The target was a HigB family toxin from a type II toxin-antitoxin system of Betaproteobacteria.

Target sequence: MRLIGRDKLKHPSPEALAWLTKWTAEVLVAQWKGPDDVFLQFPKAKVSQTGNFLFMVEDQQLELSLIVAFPQGIVLVNDLREILKNGS

Starting antibody Fv, with heavy and light chains each numbered sequentially: VH: QVQLVQSGAEVKKPGASVKVSCKASGYIFTYYFFHWVRQAPGQRLEWMGWILNEDDGTRYSQKFQDRVTITRDTSTTTAYMELSSLRSEDTAVYYCALEYLGLNVSAFPIWGQGTMVTVSS VL: DIVMTQSPDSLAVSLGERATINCKSSQSLQYNKKGKSYLAWYQQKPGQPPNLLIYWGSIRASGVPDRFSGSGSGTDFTLTISSLQAEDVAVYYCHQAQKAPETFGGGTKVEIK

A model of the two together, with the target as the first chain:
């Protein structure tokens, strides 16, 4: 896949950065043809109501949001944000 | 509101080239494709290719791959389509259209007004 | 290439009546199991560019009246105009965005009877 918006893949946590670096390497060589290919490679991924793919980064309160243009073979990094959960 | 404004009508001879411009104005999302689609008189719409604004990556229909070049101006929101070695069957209205990568629509919500290109001997 | 076949080629419908337009693809356009497909519908009036009506097979674009609806999945799709208005006289095209080259149907001309 071709990855755009990579400038958003920044975080001060060394553990999150290591996860993002490995994730980036995996995406750059991936050949996703549809949503099932994403879930096969990343079984914990979720899909938002708008169709964005959502990844929890290294079990942290950090969510990676993607838009995947499967026909074009493009992954857009939409957002990388901290999330708050009850029972933390 | 986004608008696409295309360059004016052109009359060309066989063997010439044409370059059509498409300028986006108004608010646009950060990542989008300019698509080029043509329509010969009384015929269906025919997709020619796209350019991504982020890195100028392109994809062409194999039918046009040897004759079409899609470019854009990185300092403006303007795309260009150049079709070379024109034939009479290239007589058509040429449209630009936007697909927003960030909205996940996979369709063309915004179209230019069209540019008539007439190829006559 | 994915061939898009529309039927009928033309359709005459009385004002306020239902118009039904069919589109069939030579290959599945299915995106997911929830019924999304890489299928859009456009309206085109003489001398104007196409206007997006429906995307993902069934989702109305912003500002499109609710009398327009899209249905179907896989290879068989329908555009329905539930109560035809005078301003709905146009040619309608289906469009697949699953595989390059992206392709359009041959169009259906809708007229008032």
């Amino acid at each position: 896949m071709r990855l755009i918006g990579r400038d958003k893949l920044k975080h001060p946590s060394p553990e999150a950065l290591a996860w993002l670096t490995k994730w980036t390497a995996e995406v750059l060589v991936a050949q996703w043809k549809g949503p099932d290919d994403v879930f096969l490679q990343f079984p914990k991924a979720k899909v938002s109501q708008t169709g964005n793919f959502l990844f929890m980064v290294e079990d942290q309160q950090l969510e990676l949001s993607l838009i995947v243009a499967f026909p074009q073979g493009i992954v857009l990094v939409n957002d990388l944000r901290e999330i708050l959960k009850n029972g933390s | 509101q986004v608008q696409l404004v295309q360059s004016g009508a052109e009359v060309k001879k066989p063997g010439a080239s044409v370059k059509v411009s498409c300028k986006a104005s108004g608010y646009i999302f950060t990542y989008y494709f300019f698509h080029w689609v043509r329509q010969a008189p009384g015929q269906r719409l025919e997709w020619m290719g796209w350019i991504l604004n982020e890195d100028d990556g392109t994809r062409y229909s194999q039918k046009f791959q040897d004759r079409v070049t899609i470019t854009r101006d990185t300092s403006t929101t303007t795309a260009y389509m150049e079709l070379s070695s024109l034939r009479s069957e290239d007589t058509a209205v040429y449209y630009c259209a936007l697909e927003y990568l960030g909205l996940n629509v996979s369709a063309f919500p915004i179209w230019g007004q069209g540019t008539m290109v007439t190829v006559s001997s | 290439d994915i061939v898009m076949t529309q039927s009928p080629d033309s359709l005459a419908v009385s004002l306020g009546e239902r118009a039904t337009i069919n589109c069939k693809s030579s290959q599945s356009l299915q995106y997911n199991k929830k019924g999304k497909s890489y299928l859009a519908w456009y309206q085109q009036k003489p001398g104007q560019p196409p206007n997006l009506l429906i995307y993902w097979g069934s989702i109305r674009a912003s500002g499109v009246p609710d009398r327009f609806s899209g249905s179907g999945s896989g290879t068989d799709f329908t555009l329905t105009i539930s109560s035809l208005q005078a301003e709905d006289v146009a040619v309608y095209y289906c469009h697949q965005a699953q595989k390059a080259p992206e392709t359009f149907g041959g169009g259906t001309k809708v007229e008032i009877k």

All structures and binding outcomes here were predicted by computation, and none was measured.

## Design 1

The substitutions heavy G57→I / light Q98→K were predicted to improve binding. In CDR-H2, glycine had only grazed target R2, whereas isoleucine packed against it, plausibly using the hydrocarbon part of the arginine. Light 98 remained at the fringe of target P71. Elsewhere, heavy E99 gained a hydrogen bond to target Q72, while heavy E54 lost its packing on target I4 and heavy D55 its salt bridge to target R2. This design became the reference.

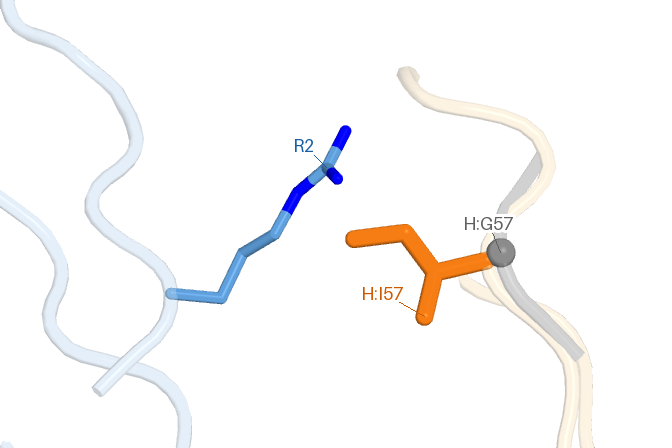
Heavy G57→I beside target R2, with the old side chain gray, the new one orange and the target blue. Each close-up shows one of several predicted models, with close polar atoms joined by dashes; the description keeps to bonds found in a majority of the models.

## Design 2

Heavy Y31→T / heavy D55→E left the modelled interaction about as strong as before. In CDR-H1, the smaller threonine kept tyrosine's contact with target L76 but lost target I4. The longer glutamate packed against that I4 and formed a salt bridge with target R2. Heavy N104 also gained packing on target I67, while heavy E99 lost its hydrogen bond. Gains and losses may have cancelled, and the reference was kept.

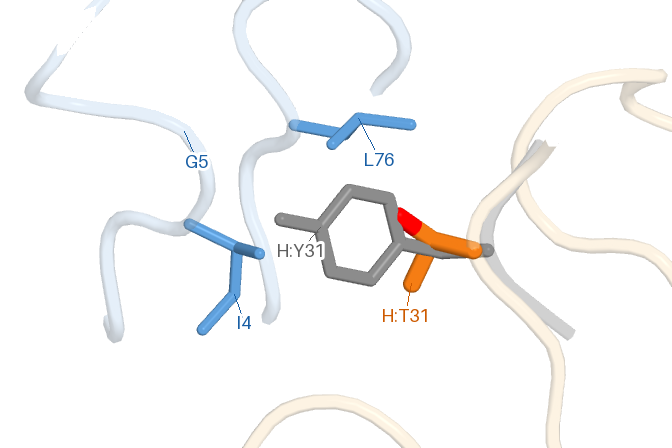
Heavy Y31→T with target I4, G5 and L76.

## Design 3

With heavy L101→I / light Y38→W, the antibody was predicted to bind far more weakly. The CDR-H3 leucine had rested on target L76, and the CDR-L1 tyrosine on target P71. The variant could not be placed reliably, so its contacts were unknown. Earlier branching in isoleucine or the larger tryptophan ring may have fitted poorly. Neither was retained.

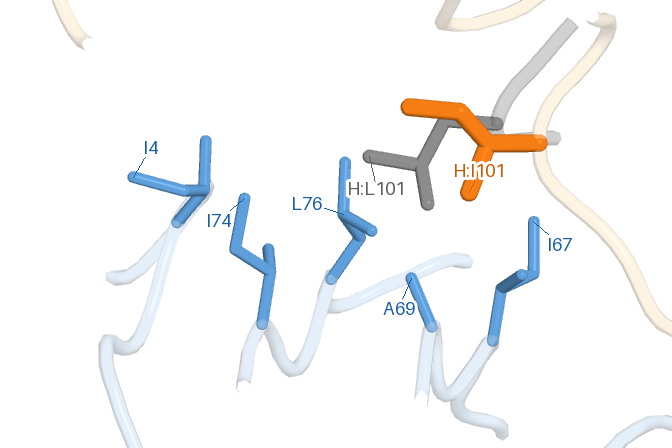
Heavy L101→I with target I4, I67, A69, I74 and L76.

## Design 4

Heavy L101→Y / heavy G102→L / heavy N104→H / light A97→L weakened the modelled interaction and was set aside. Tyrosine left target L76 for I67 and A69 and hydrogen-bonded to target Q72. Histidine lay against target T50 and G51, bonding to the T50 backbone, while both new leucines made only marginal contact. The interface gained contacts elsewhere too, so contacts alone did not explain the decline.

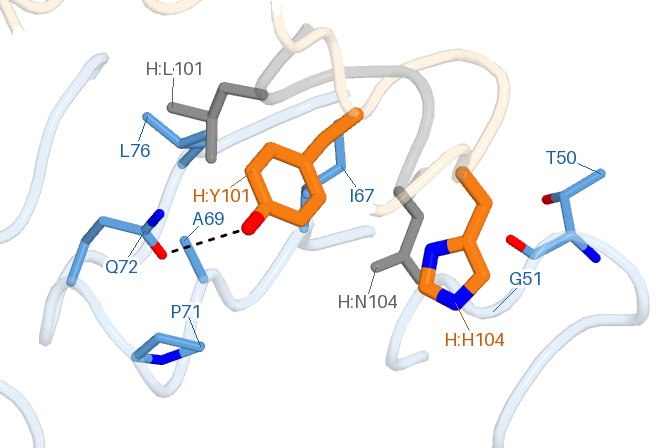
Heavy L101→Y / heavy N104→H with target T50, G51, I67, A69, Q72 and L76.

## Design 5

The pair heavy F33→Y / heavy E99→D was predicted to be severely damaging. In CDR-H1, tyrosine still met target Q72 and I74, as phenylalanine had. In CDR-H3, the shorter aspartate lost glutamate's hydrogen bond to target Q72. Design 2 had lost that bond without a net penalty, so a poorly accommodated hydroxyl or carboxylate may also have mattered. The reference stood.

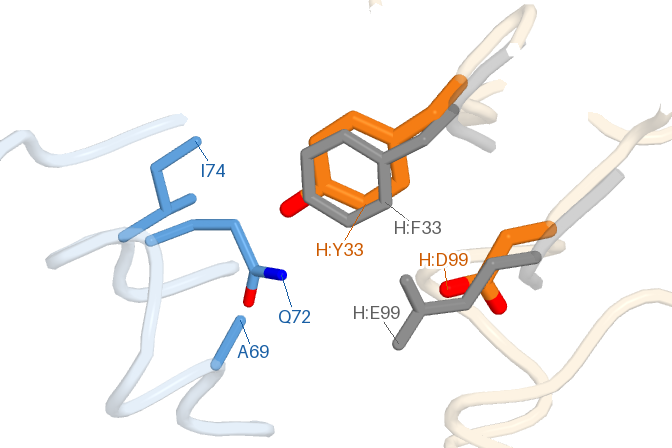
Heavy F33→Y / heavy E99→D with target A69, Q72 and I74.

## Design 6

Heavy T30→L / heavy L101→V / light Y31→M / light Y38→I made binding much less likely, by the model. Valine contacted target I67 in place of L76, and heavy 30 stayed peripheral. Methionine kept target F70 but exchanged P35 for K33 and P71. Light I38 made no lasting contact where tyrosine had covered target P71. Aromatic rings pack well against proline, so removing both tyrosines may have been costly. The design was dropped.

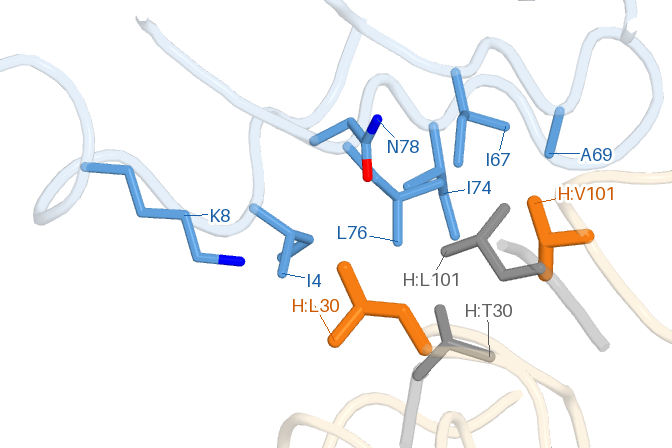
Heavy L101→V / heavy T30→L with target K8, I67, L76 and N78.

## Design 7

Light Y31→P / light A97→L was predicted to impair binding and was not carried forward. Tyrosine had spanned target P35 and F70, whereas the compact proline met only target G34. Leucine, like alanine before it, merely brushed target P71, and heavy Y31 lost its packing on target I4. The missing aromatic surface was a plausible cause, though proline could also have altered the loop.

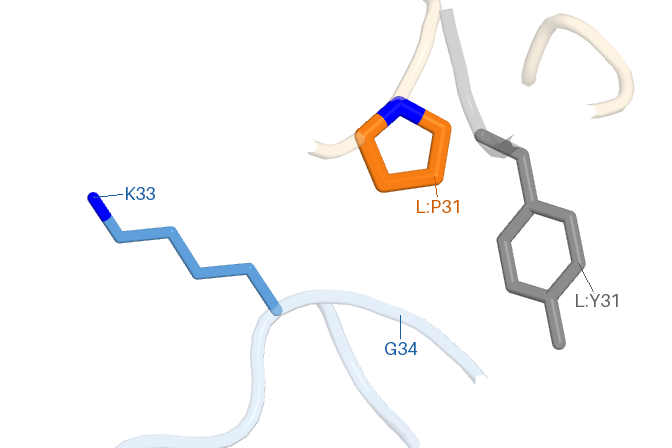
Light Y31→P with target K33 and G34, the old binder overlaid on the new pose.

## Design 8

The variant heavy L101→F / heavy L103→G / light N32→D / light E102→Y was predicted to bind more tightly. Where heavy L101 had packed only on target L76, phenylalanine covered I67, A69, I74 and L76, a hydrophobic strand surface suited to a broad nonpolar ring. In CDR-L3, glutamate had scarcely reached target Q72, but tyrosine packed against target P71 and hydrogen-bonded to its backbone.

Heavy 103 had no stable contact before or after, and light D32 only skimmed target P35. Heavy F33 additionally reached target A69, and heavy I57 reached target I74. The new aromatics were the likeliest contributors, although neither was tested alone. All four substitutions entered the reference.

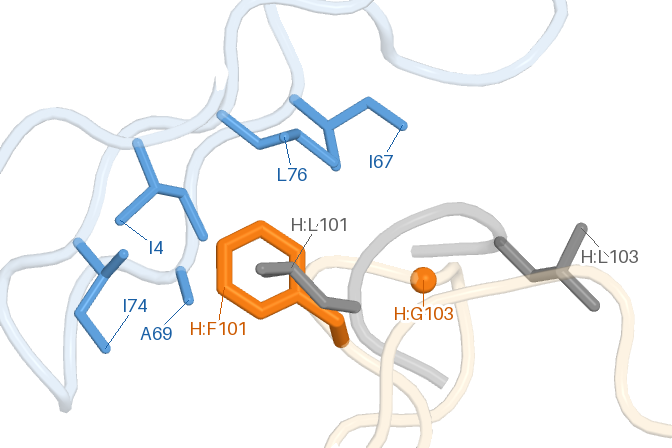
Heavy L101→F / heavy L103→G with target I4, I67, A69, I74 and L76.

## Design 9

Heavy Y31→E / heavy F33→T / heavy W50→E / heavy F101→M made the modelled interaction much weaker. The original rings had together covered target I4, I67, A69, Q72, I74 and L76. No dependable pose emerged, but stripping aromatics from this largely nonpolar patch and adding charges probably spoiled its packing. The reference was unchanged.

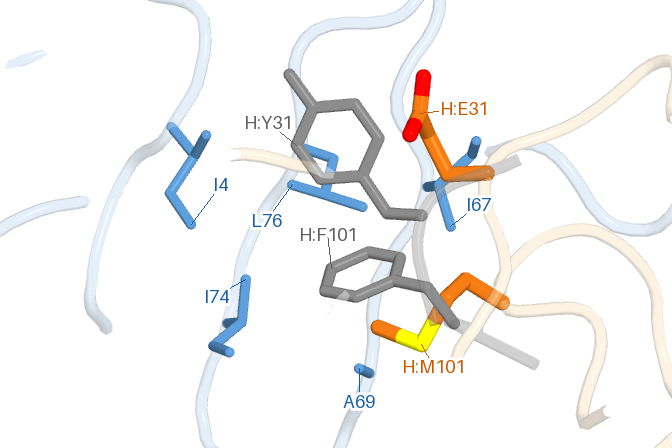
Heavy F101→M / heavy Y31→E with target I4, I67, A69, I74 and L76.

## Design 10

For heavy R59→Y / heavy F101→I / heavy G102→M / light Y102→F, the prediction was weaker binding. Isoleucine kept target I67 and L76 but lost A69 and I74, and methionine only added packing on the same retained pair. Light F102 still lay on target P71 but, lacking a hydroxyl, lost the backbone hydrogen bond. Heavy 59 gave up a faint contact with target Q72. Reduced strand coverage and the missing bond may both have contributed, and the design was discarded.

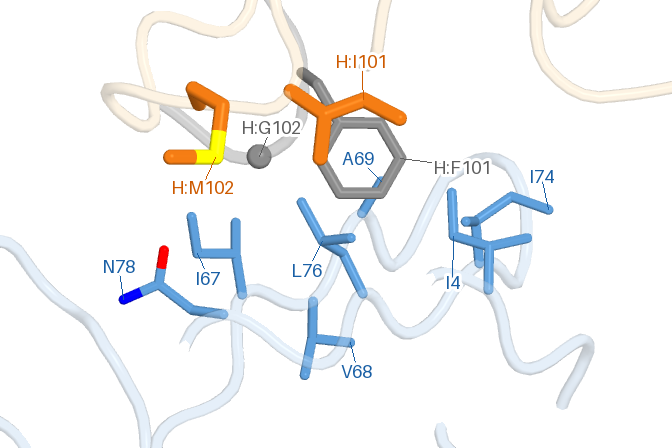
Heavy F101→I / heavy G102→M with target I67, V68, A69, I74 and L76.

## Design 11

Heavy F101→E / heavy G102→N / light Y38→G / light Y102→L was predicted to impair binding greatly. The modelled arrangement was too uncertain to assign contacts. Chemically, the substitutions replaced the ring over the hydrophobic strands with a charge and removed both tyrosines around target P71, either of which could have been harmful. None was kept.

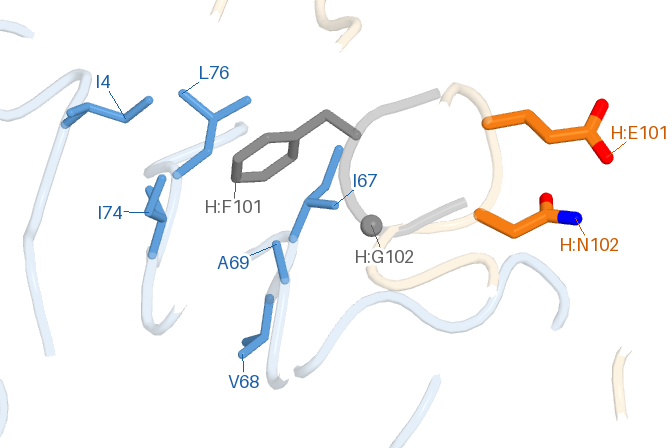
Heavy F101→E / heavy G102→N overlaid on the earlier design's pose, with target I67, V68, A69, I74 and L76.

## Design 12

After heavy F33→N / heavy E99→I / heavy G102→A / light Y102→H, the model judged binding far less likely. In the reference, heavy F33 and E99 had engaged target Q72 through packing and a hydrogen bond, and light Y102 had held target P71. Making the packing residue polar and the bonding residue nonpolar plausibly mismatched this site, though there was no trustworthy pose to check. The reference stayed.

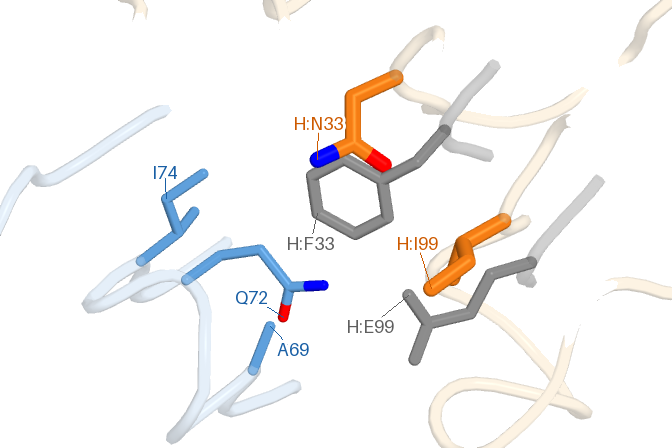
Heavy F33→N / heavy E99→I with target A69, Q72 and I74.

## Design 13

Heavy I57→L / heavy F101→L / heavy A107→G / light K98→Q was predicted to be damaging and was not adopted. Heavy L57 preserved the packing on target R2 and I74, heavy 107 still made no steady contact, and light 98 stayed marginal. Restoring leucine at heavy 101, however, shrank its footprint to target L76, and heavy F33 lost target A69. This supported, without isolating, a benefit from heavy F101.

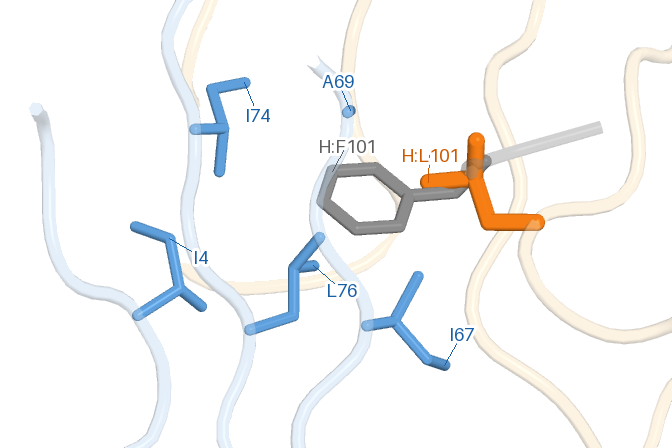
Heavy F101→L with target I4, I67, A69, I74 and L76.

## Design 14

With heavy F33→H / heavy G102→Y / light Y38→R / light K98→S, the modelled interaction weakened sharply. No reliable complex was obtained. The more polar histidine may have suited target A69 and I74 poorly, and arginine offered no aromatic ring for target P71. Tyrosine might also have crowded the spot where glycine had skirted target I67, V68 and A69. The reference was retained.

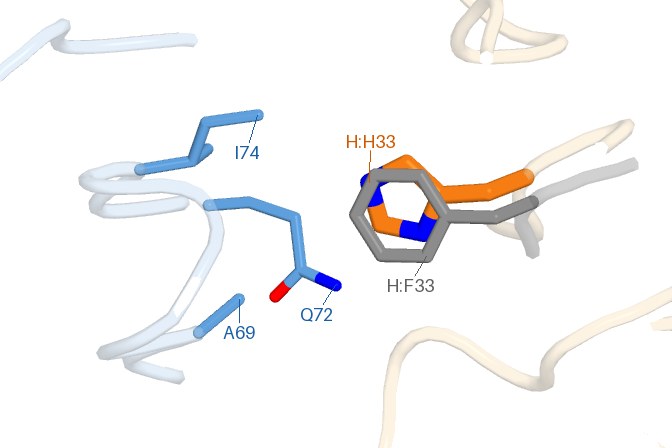
Heavy F33→H with target A69, Q72 and I74.

## Design 15

The combination heavy F33→Y / heavy I57→L / heavy F101→W / light D32→E was predicted to bind much more weakly and was rejected. Its placement was uncertain, so contacts gave no explanation. Both phenylalanines had packed on target A69 and I74, perhaps leaving little room for an added hydroxyl or a larger ring. Heavy F33→Y had also accompanied the large predicted loss in design 5.

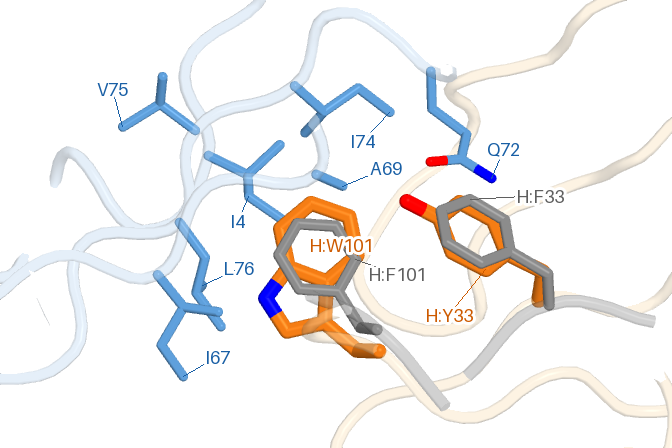
Heavy F101→W / heavy F33→Y with target I67, A69, Q72, I74 and L76.

## What the predictions favored

Design 8 was the best overall, carrying heavy G57→I / heavy L101→F / heavy L103→G / light N32→D / light Q98→K / light E102→Y. It was predicted to bind far more tightly than the starting antibody, with moderate confidence in the modelled interface.

Final sequence: VH: QVQLVQSGAEVKKPGASVKVSCKASGYIFTYYFFHWVRQAPGQRLEWMGWILNEDDITRYSQKFQDRVTITRDTSTTTAYMELSSLRSEDTAVYYCALEYFGGNVSAFPIWGQGTMVTVSS VL: DIVMTQSPDSLAVSLGERATINCKSSQSLQYDKKGKSYLAWYQQKPGQPPNLLIYWGSIRASGVPDRFSGSGSGTDFTLTISSLQAEDVAVYYCHQAKKAPYTFGGGTKVEIK

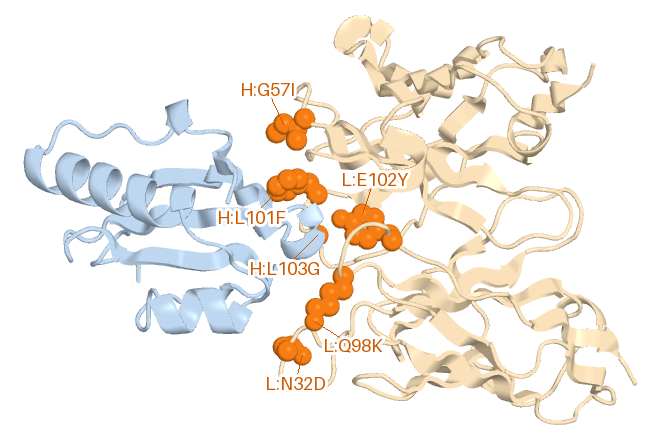
The final complex, with the target pale blue, the binder pale orange and side chains that differ from the start as orange spheres.

The predictions favored nonpolar coverage of the target's strands: phenylalanine at heavy 101 over target I67, A69, I74 and L76, supported by the rings of heavy F33 and W50. An aliphatic side chain at heavy 57 suited target R2 and I74. Heavy Y31 covered target I4 and L76, although threonine was tolerated there alongside heavy D55→E.

On the target's helical residues, the model preferred tyrosines: light Y31 against target P35 and F70, and light Y38 and Y102 against target P71. Hydrogen bonds from light Y102 to the target P71 backbone and from heavy E99 to target Q72 completed the interface.

The predictions argued against adding charge over the hydrophobic patch, removing these light-chain tyrosines, or assuming that similar side chains were interchangeable. Every design that replaced heavy F33, heavy E99 or light Y38 suffered a large predicted loss, and every replacement of heavy F101 accompanied a decline. Because substitutions always came in groups, these preferences for individual positions remained inferences.